A tryptophan, the bulkiest of the amino acids, sits on one of the helices of our target, the RNA polymerase subunit sigma-24 from Gammaproteobacteria. The candidate partner is an 83-residue minibinder. Every structure and binding outcome here is a model's prediction, and none has been measured in an experiment.

Target sequence: MDDNTHRADQDRELVANVLAGQQGAFALLIEQHQKLVWHLVYRMVHNPDDCKELCQEVFLRVHKNLQSFRFESKLSTWIGRIAFNISSRHLQRKQLPLIAPGDDDICPTETIADDVDLAAAFADEDLLMKLHKALESLAPVPRTILTLYYLDELTISEVADILEKPEGTVKNSLFRARAILREKFAHYLEVTDAER

Starting binder: EDEDEDDLTDEEKLEKIVRKAEKEVAKYGPQNPMYYDLLIRARELLDKNPDDEDIKELYEKLKSFGKKDKDEPKRPFDIIRNL

The two are predicted to dock like this:
Amino acid sequence: MDDNTHRADQDRELVANVLAGQQGAFALLIEQHQKLVWHLVYRMVHNPDDCKELCQEVFLRVHKNLQSFRFESKLSTWIGRIAFNISSRHLQRKQLPLIAPGDDDICPTETIADDVDLAAAFADEDLLMKLHKALESLAPVPRTILTLYYLDELTISEVADILEKPEGTVKNSLFRARAILREKFAHYLEVTDAER
Amino acid sequence: EDEDEDDLTDEEKLEKIVRKAEKEVAKYGPQNPMYYDLLIRARELLDKNPDDEDIKELYEKLKSFGKKDKDEPKRPFDIIRNL
């Protein structure tokens, strides 16, 4: 039995146990999915207290709507869609943009940290921290698409399902997010070339 | 900024960050975006106190939480290499 069939059987059994009211079944569902939900919600909202409340709301919504799940996707992708929708609604109520509103909407300044970071720039973790800071400069939806694809290693199809958008839209968002990150790392790439 | 964390010293702020990061990585793994936010905040404290050996030691402990994931070395770098 391959992994996809085994996963589908596990999803069906877990859902059936939750719907039957089996004690501990919903806690198991939470335990299996809380990492993805936390990663997605935090990448969208970026406020720890709000994120804790939103994650609770996600699982309450999962419980309320689980009987409507049709197994047309992985359970995790369906839960991810709920998490995305709840996070998006939260940002809209706070009047925070989900995507960049225009060509001037680079909220973080492009002011380059100067050469004072030379000692820190030699460590791999410094580059990782710069990457994560740059990810924070993206609008929430492009940031979430890029991180789901590269860090959580979801397929384009799975990301598109979570966002309820066409795959072409996801691909275009990845292209634009990468272009923004490329600009932020241009200084680093130029310093590396000069050392050669 | 002091007002966000009560009236803590920079060392006490970093100790709090280390405890929070340990809990977060244990629960959600080292690819946890909050862990990276805590690393960034901790780096700012280190940069303010470049000669403080206690802060250096706490920062090294914080970094060690990320080195237990065998998948960690390549996935964030895949973003950079595909730019």

All substitutions are in the binder. Each mutant is made from and compared with the reference, the best design so far.

Problem. What do D78→W in helix 4 and L83→W at the C-terminus do to the starting binder?

Solution. The pair is predicted to be harmful. Neither the starting binder nor this mutant can be placed reliably on the target, so contacts offer no explanation.

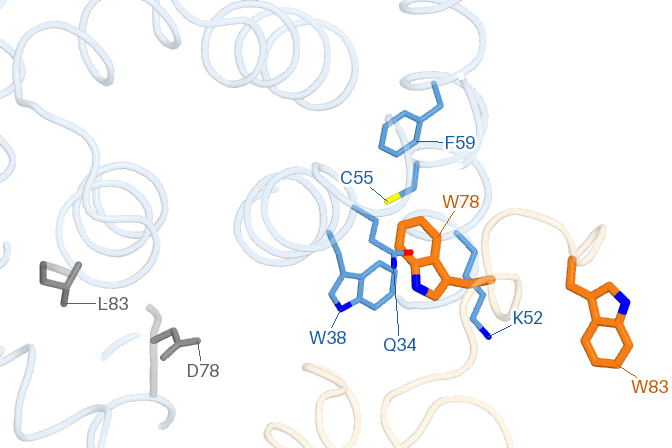
D78→W and L83→W, with the old binder overlaid, near target Q34, W38 and K52; old side chains are gray, new ones orange and target residues blue. Dashes in these pictures mark polar contacts in a single prediction; a bond that most other predictions lack is treated as absent in the text.

Problem. How does M34→Y, in helix 2, affect binding?

Solution. Predicted affinity increases, and this mutant becomes the reference. The binder now has a well-defined position, with its Y34 against target W38, Y42 and P48. A rigid aromatic ring probably suits this cluster of rings better than flexible methionine does.

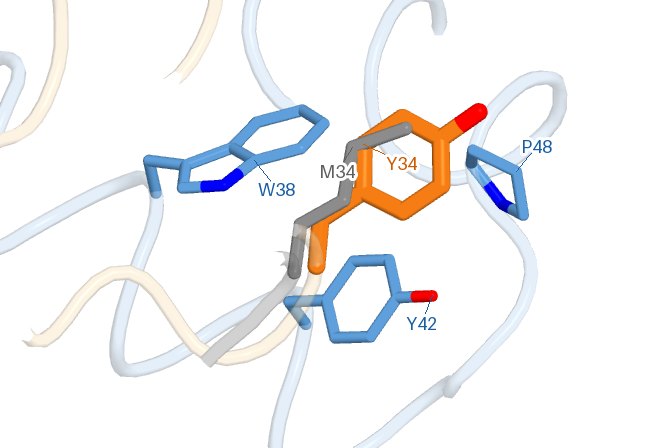
M34→Y with target W38, Y42 and P48.

Problem. Y28→F removes a hydroxyl from helix 1. What follows?

Solution. The mutant is expected to be a weaker binder. Binder Y28 rests against target Q34 and W38 and makes a backbone hydrogen bond with target H39. With phenylalanine the placement becomes uncertain, which these contacts do not explain, since both ring and backbone remain.

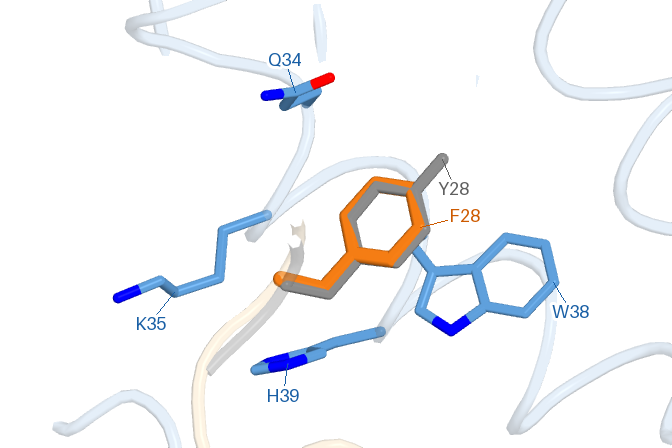
Y28→F with target Q34, K35, W38 and H39.

Problem. What happens with P33→S, at the start of helix 2?

Solution. Predicted affinity decreases sharply. Binder P33 nestles against target H39, Y42 and R43, whereas the mutant finds no dependable position. Proline likely supplies both a nonpolar surface and a stiff backbone, and serine offers neither.

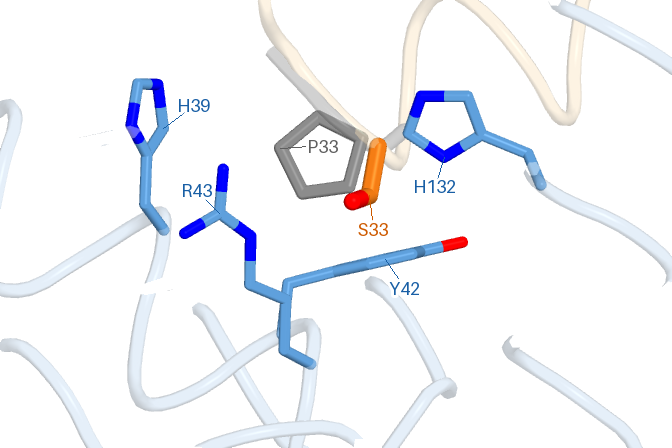
P33→S with target H39, Y42 and R43.

Problem. How does I40→A in helix 2 fare together with R75→E, I80→V and R81→H in helix 4?

Solution. The mutant is inferior by the score. Binder A40 gives up isoleucine's contacts with target M129, H132 and K133. Binder E75 loses arginine's contact with target L151 and its salt bridge to target E153. Binder V80 keeps target F185 but exchanges L127 and L131 for L189, while position 81 makes no lasting contact either way. Lost packing and charge pairing are plausible causes, but no substitution can be singled out.

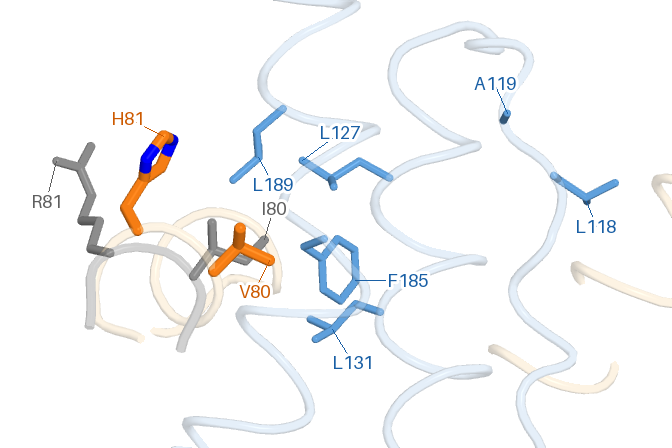
I80→V and R81→H with target L127, L131, F185 and L189.

Problem. What is the effect of I80→T alone?

Solution. It is predicted to be very harmful. Binder I80 lies among target L127, L131 and F185, and with threonine the model cannot settle on a binding arrangement. Threonine is smaller and carries a hydroxyl, presumably a poor match for this greasy patch.

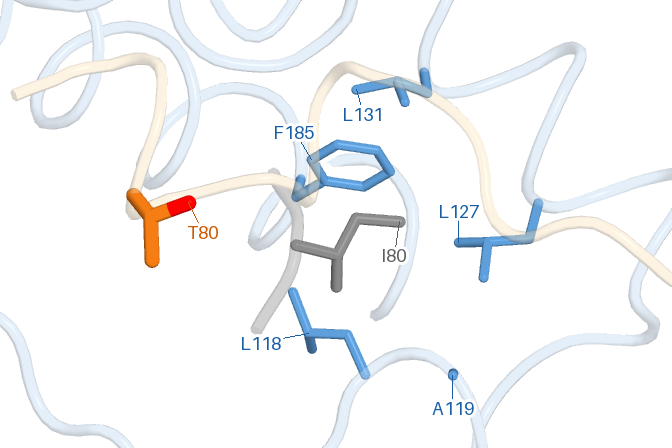
I80→T, overlaid on the reference pose, with target L127, L131 and F185.

Problem. What comes of combining Q31→M in the loop before helix 2, K63→E in helix 3, and R75→M and R81→Q in helix 4?

Solution. The mutant is predicted to bind far worse, and its placement is unreliable. In the reference, binder K63 and R75 form salt bridges with target E125 and E153 respectively, and neither replacement can do so. Binder Q31 only grazes target H39 and L151, and R81 has no regular partner. The lost positive charges are the likeliest cause, though this mutant does not isolate them.

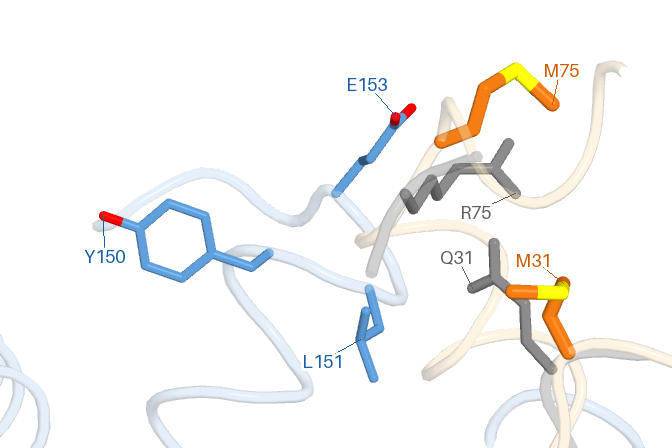
R75→M and Q31→M, overlaid on the reference pose, with target Y150, L151 and E153.

Problem. How does R43→N, in helix 2, compare with the reference?

Solution. It is far inferior by the score, with no trustworthy docking. Binder R43 forms salt bridges with target E125 and D126 and lies against target M129. Short, neutral asparagine probably lacks both the reach and the charge for this acidic spot.

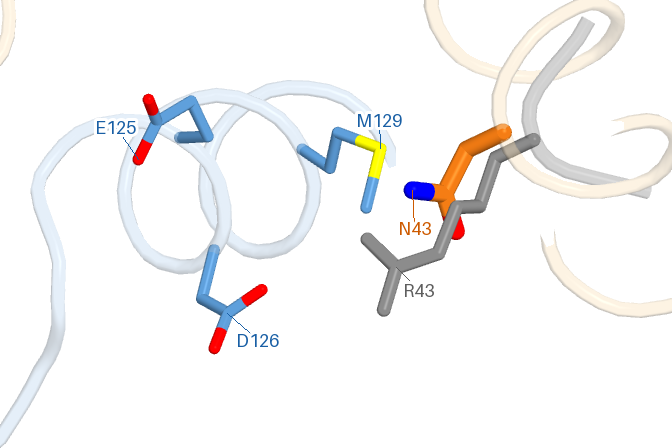
R43→N with target E125, D126 and M129.

Problem. What does D37→L do in helix 2?

Solution. Predicted affinity decreases steeply, and the binder's position is no longer clear. Binder D37 hydrogen-bonds to target Y42, H46 and H132, although it sits near the like charge of target E136. Leucine removes that repulsion but cannot make the side-chain hydrogen bonds, which apparently matter more.

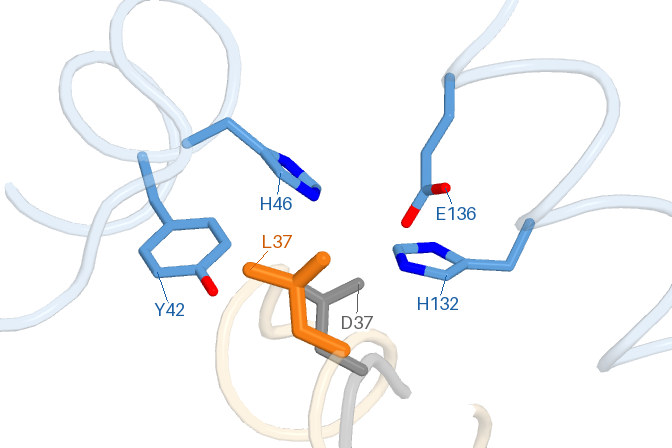
D37→L, overlaid on the reference pose, with target Y42, H46, H132 and E136.

Problem. What is the result of N32→L, in the loop before helix 2?

Solution. The mutant is expected to be a much weaker binder and cannot be docked with confidence. Binder N32 hydrogen-bonds to target W38. Leucine is similar in size but has no side-chain oxygen, so the loss of that bond is a likely reason.

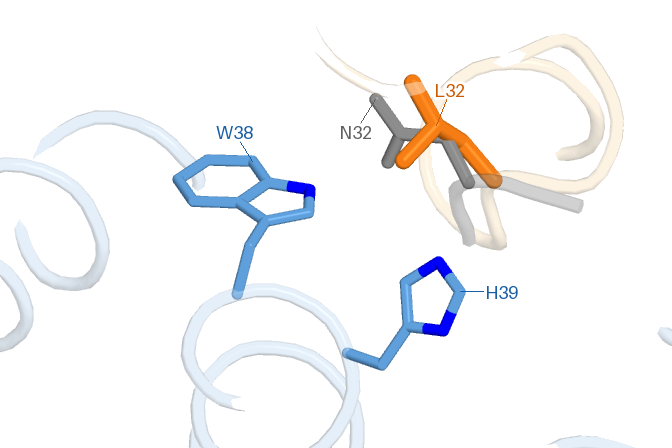
N32→L with target W38 and H39.

Problem. How does Y34→M in helix 2 perform alongside I79→F in helix 4?

Solution. The pair is predicted to be very harmful, leaving the placement uncertain. Methionine removes the binder ring that meets target W38, Y42 and P48. Binder I79 fits against target L131, L146, Y150 and L151, where phenylalanine might be too bulky. However, the starting binder with M34 is already poorly placed, so this says little about F79 itself.

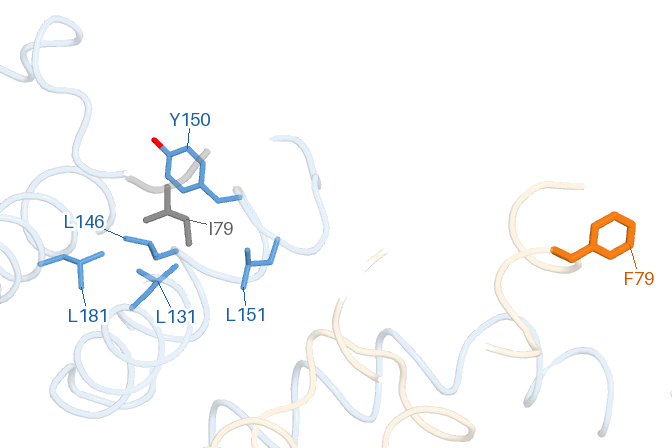
I79→F, overlaid on the reference pose, with target L131, L146, Y150 and L151.

Problem. What about E24→I in helix 1 with I80→A in helix 4?

Solution. The mutant is predicted to bind much worse, and no clear complex emerges. Binder E24 only brushes target W38 and K52, whereas I80 fills the space by target L127, L131 and F185. Alanine probably leaves a gap there, in keeping with the threonine result, though E24→I may contribute.

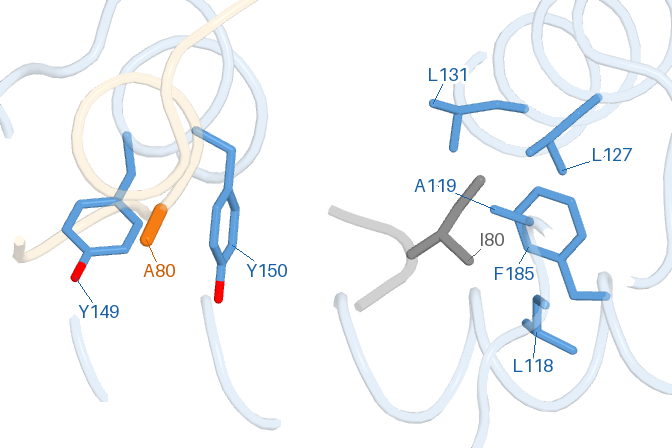
I80→A, overlaid on the reference pose, with target L127, L131 and F185.

Problem. What does R75→Y do on its own?

Solution. Predicted affinity decreases greatly, and the docking becomes doubtful. Binder R75 lies along target L151 and pairs with target E153. Tyrosine offers surface but no positive charge. Glutamate and methionine also lack that charge and appear in inferior mutants, suggesting that the salt bridge matters.

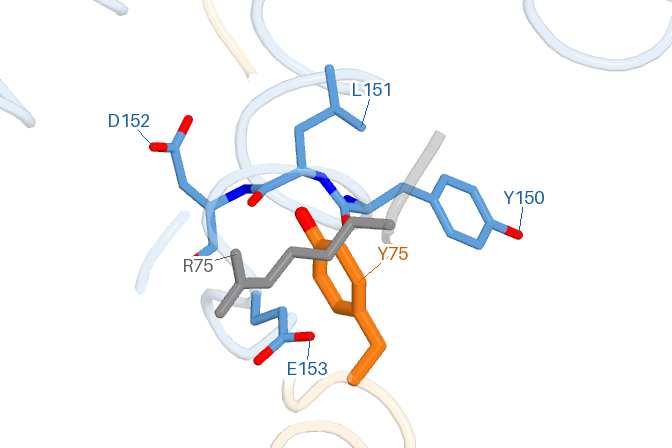
R75→Y, overlaid on the reference pose, with target Y150, L151, D152 and E153.

Problem. What happens with N32→D, in the loop before helix 2?

Solution. This mutant is expected to be a stronger binder and takes over as the reference. Binder D32 keeps the hydrogen bond to target W38, so no new contact accounts for the gain. A carboxylate may accept the tryptophan's N–H more strongly than an amide does, while leucine cannot accept it at all.

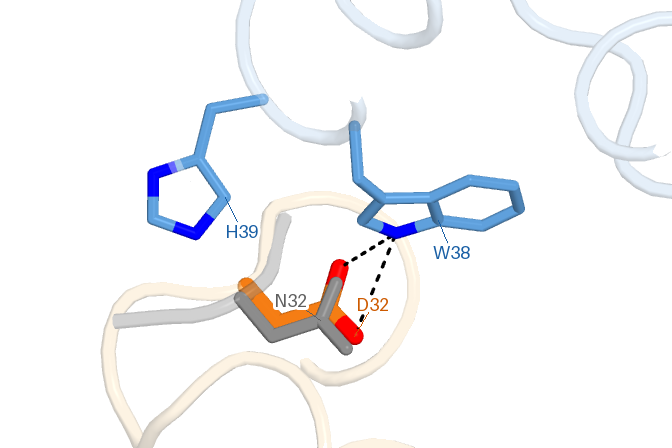
N32→D with target W38 and H39.

Problem. How do Y28→F in helix 1, Q31→N in the following loop, K67→S in helix 3 and I79→L in helix 4 fare together?

Solution. The mutant is superior by the score, and all four substitutions carry forward. Binder F28 keeps tyrosine's contacts and adds target K35. Binder L79 retains target L131 and Y150 and trades L151 for L181. Binder N31 only skims target R43, and S67 gains a slight touch on target L128. Improved packing may help, but the credit cannot be divided. Y28→F alone is predicted to be harmful in an earlier reference, so either its effect depends on context or the other substitutions outweigh it.

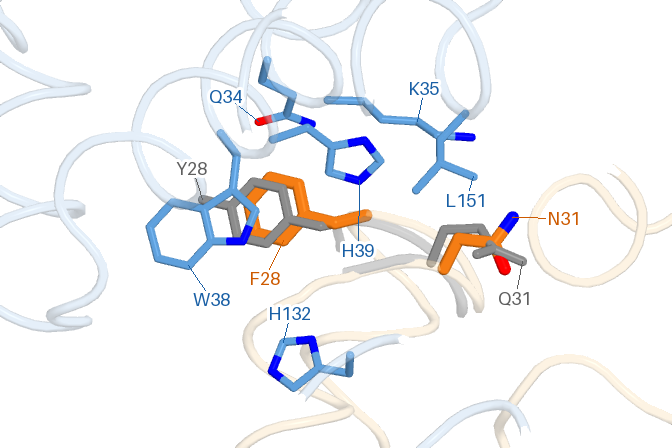
Y28→F and Q31→N with target Q34, K35, W38 and H39.

Problem. What do P73→S and D78→N, both in helix 4, do?

Solution. The pair is predicted to be helpful, giving a new reference. Neither position touches the target consistently, before or after. Elsewhere, binder R43 gains a salt bridge to target E125, and binder Y59 packs and hydrogen-bonds with that same glutamate. Binder D37 and L39 lose packing against target Y42 and M129 respectively. The effect seems indirect, perhaps through a changed helix or reduced negative charge.

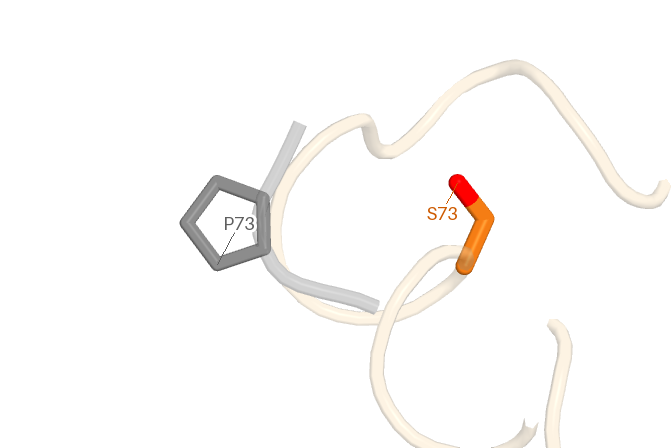
P73→S, with the old binder overlaid and no target residue near enough to draw.

Problem. What follows from N31→D in the loop before helix 2 together with I80→V in helix 4?

Solution. The mutant is predicted to bind far worse. Binder D31 replaces faint contacts with a salt bridge to target K35, and V80 still meets target L131 and F185. Binder D37 and L79 gain packing on target Y42 and L135 respectively. However, binder F28 loses target K35, and binder R43 and Y59 lose their salt bridge and packing with target E125. These losses may outweigh the gains, but the two substitutions cannot be separated.

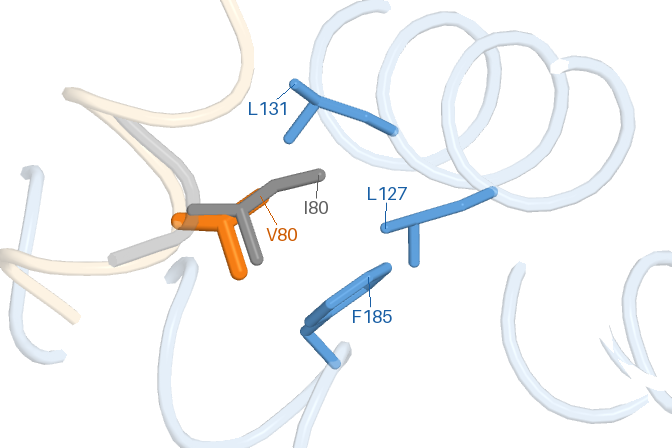
I80→V with target L127, L131 and F185.

The best design overall carries Y28→F, Q31→N, N32→D, M34→Y, K67→S, P73→S, D78→N and I79→L. It is predicted to bind far better than the starting binder, with a confidently modelled interface.

Final binder: EDEDEDDLTDEEKLEKIVRKAEKEVAKFGPNDPYYYDLLIRARELLDKNPDDEDIKELYEKLKSFGSKDKDESKRPFNLIRNL

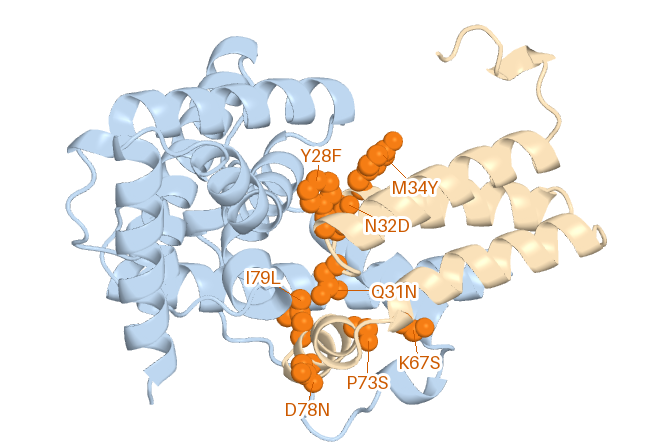
The final complex, with the target pale blue, the binder pale orange and side chains that differ from the start as orange spheres.

Around target W38, H39 and Y42, the predictions favor rings backed by hydrogen-bond acceptors. On the binder, that means tyrosine at 34, proline at 33, an aromatic residue at 28, and aspartates at 32 and 37. Target L127, L131, Y150, L181 and F185 form a hydrophobic surface, covered in the model by binder F77, L79, I80 and L83, while binder I40 covers target M129. Target E125, D126 and E153 appear to want long, positive side chains, supplied by binder R43, K63 and R75.

The predictions argue against removing those positive charges, putting leucine at binder 32 or 37, or giving up the rings at 33 and 34. They also disfavor shrinking binder I80, since every mutant with a smaller side chain there is predicted to bind worse.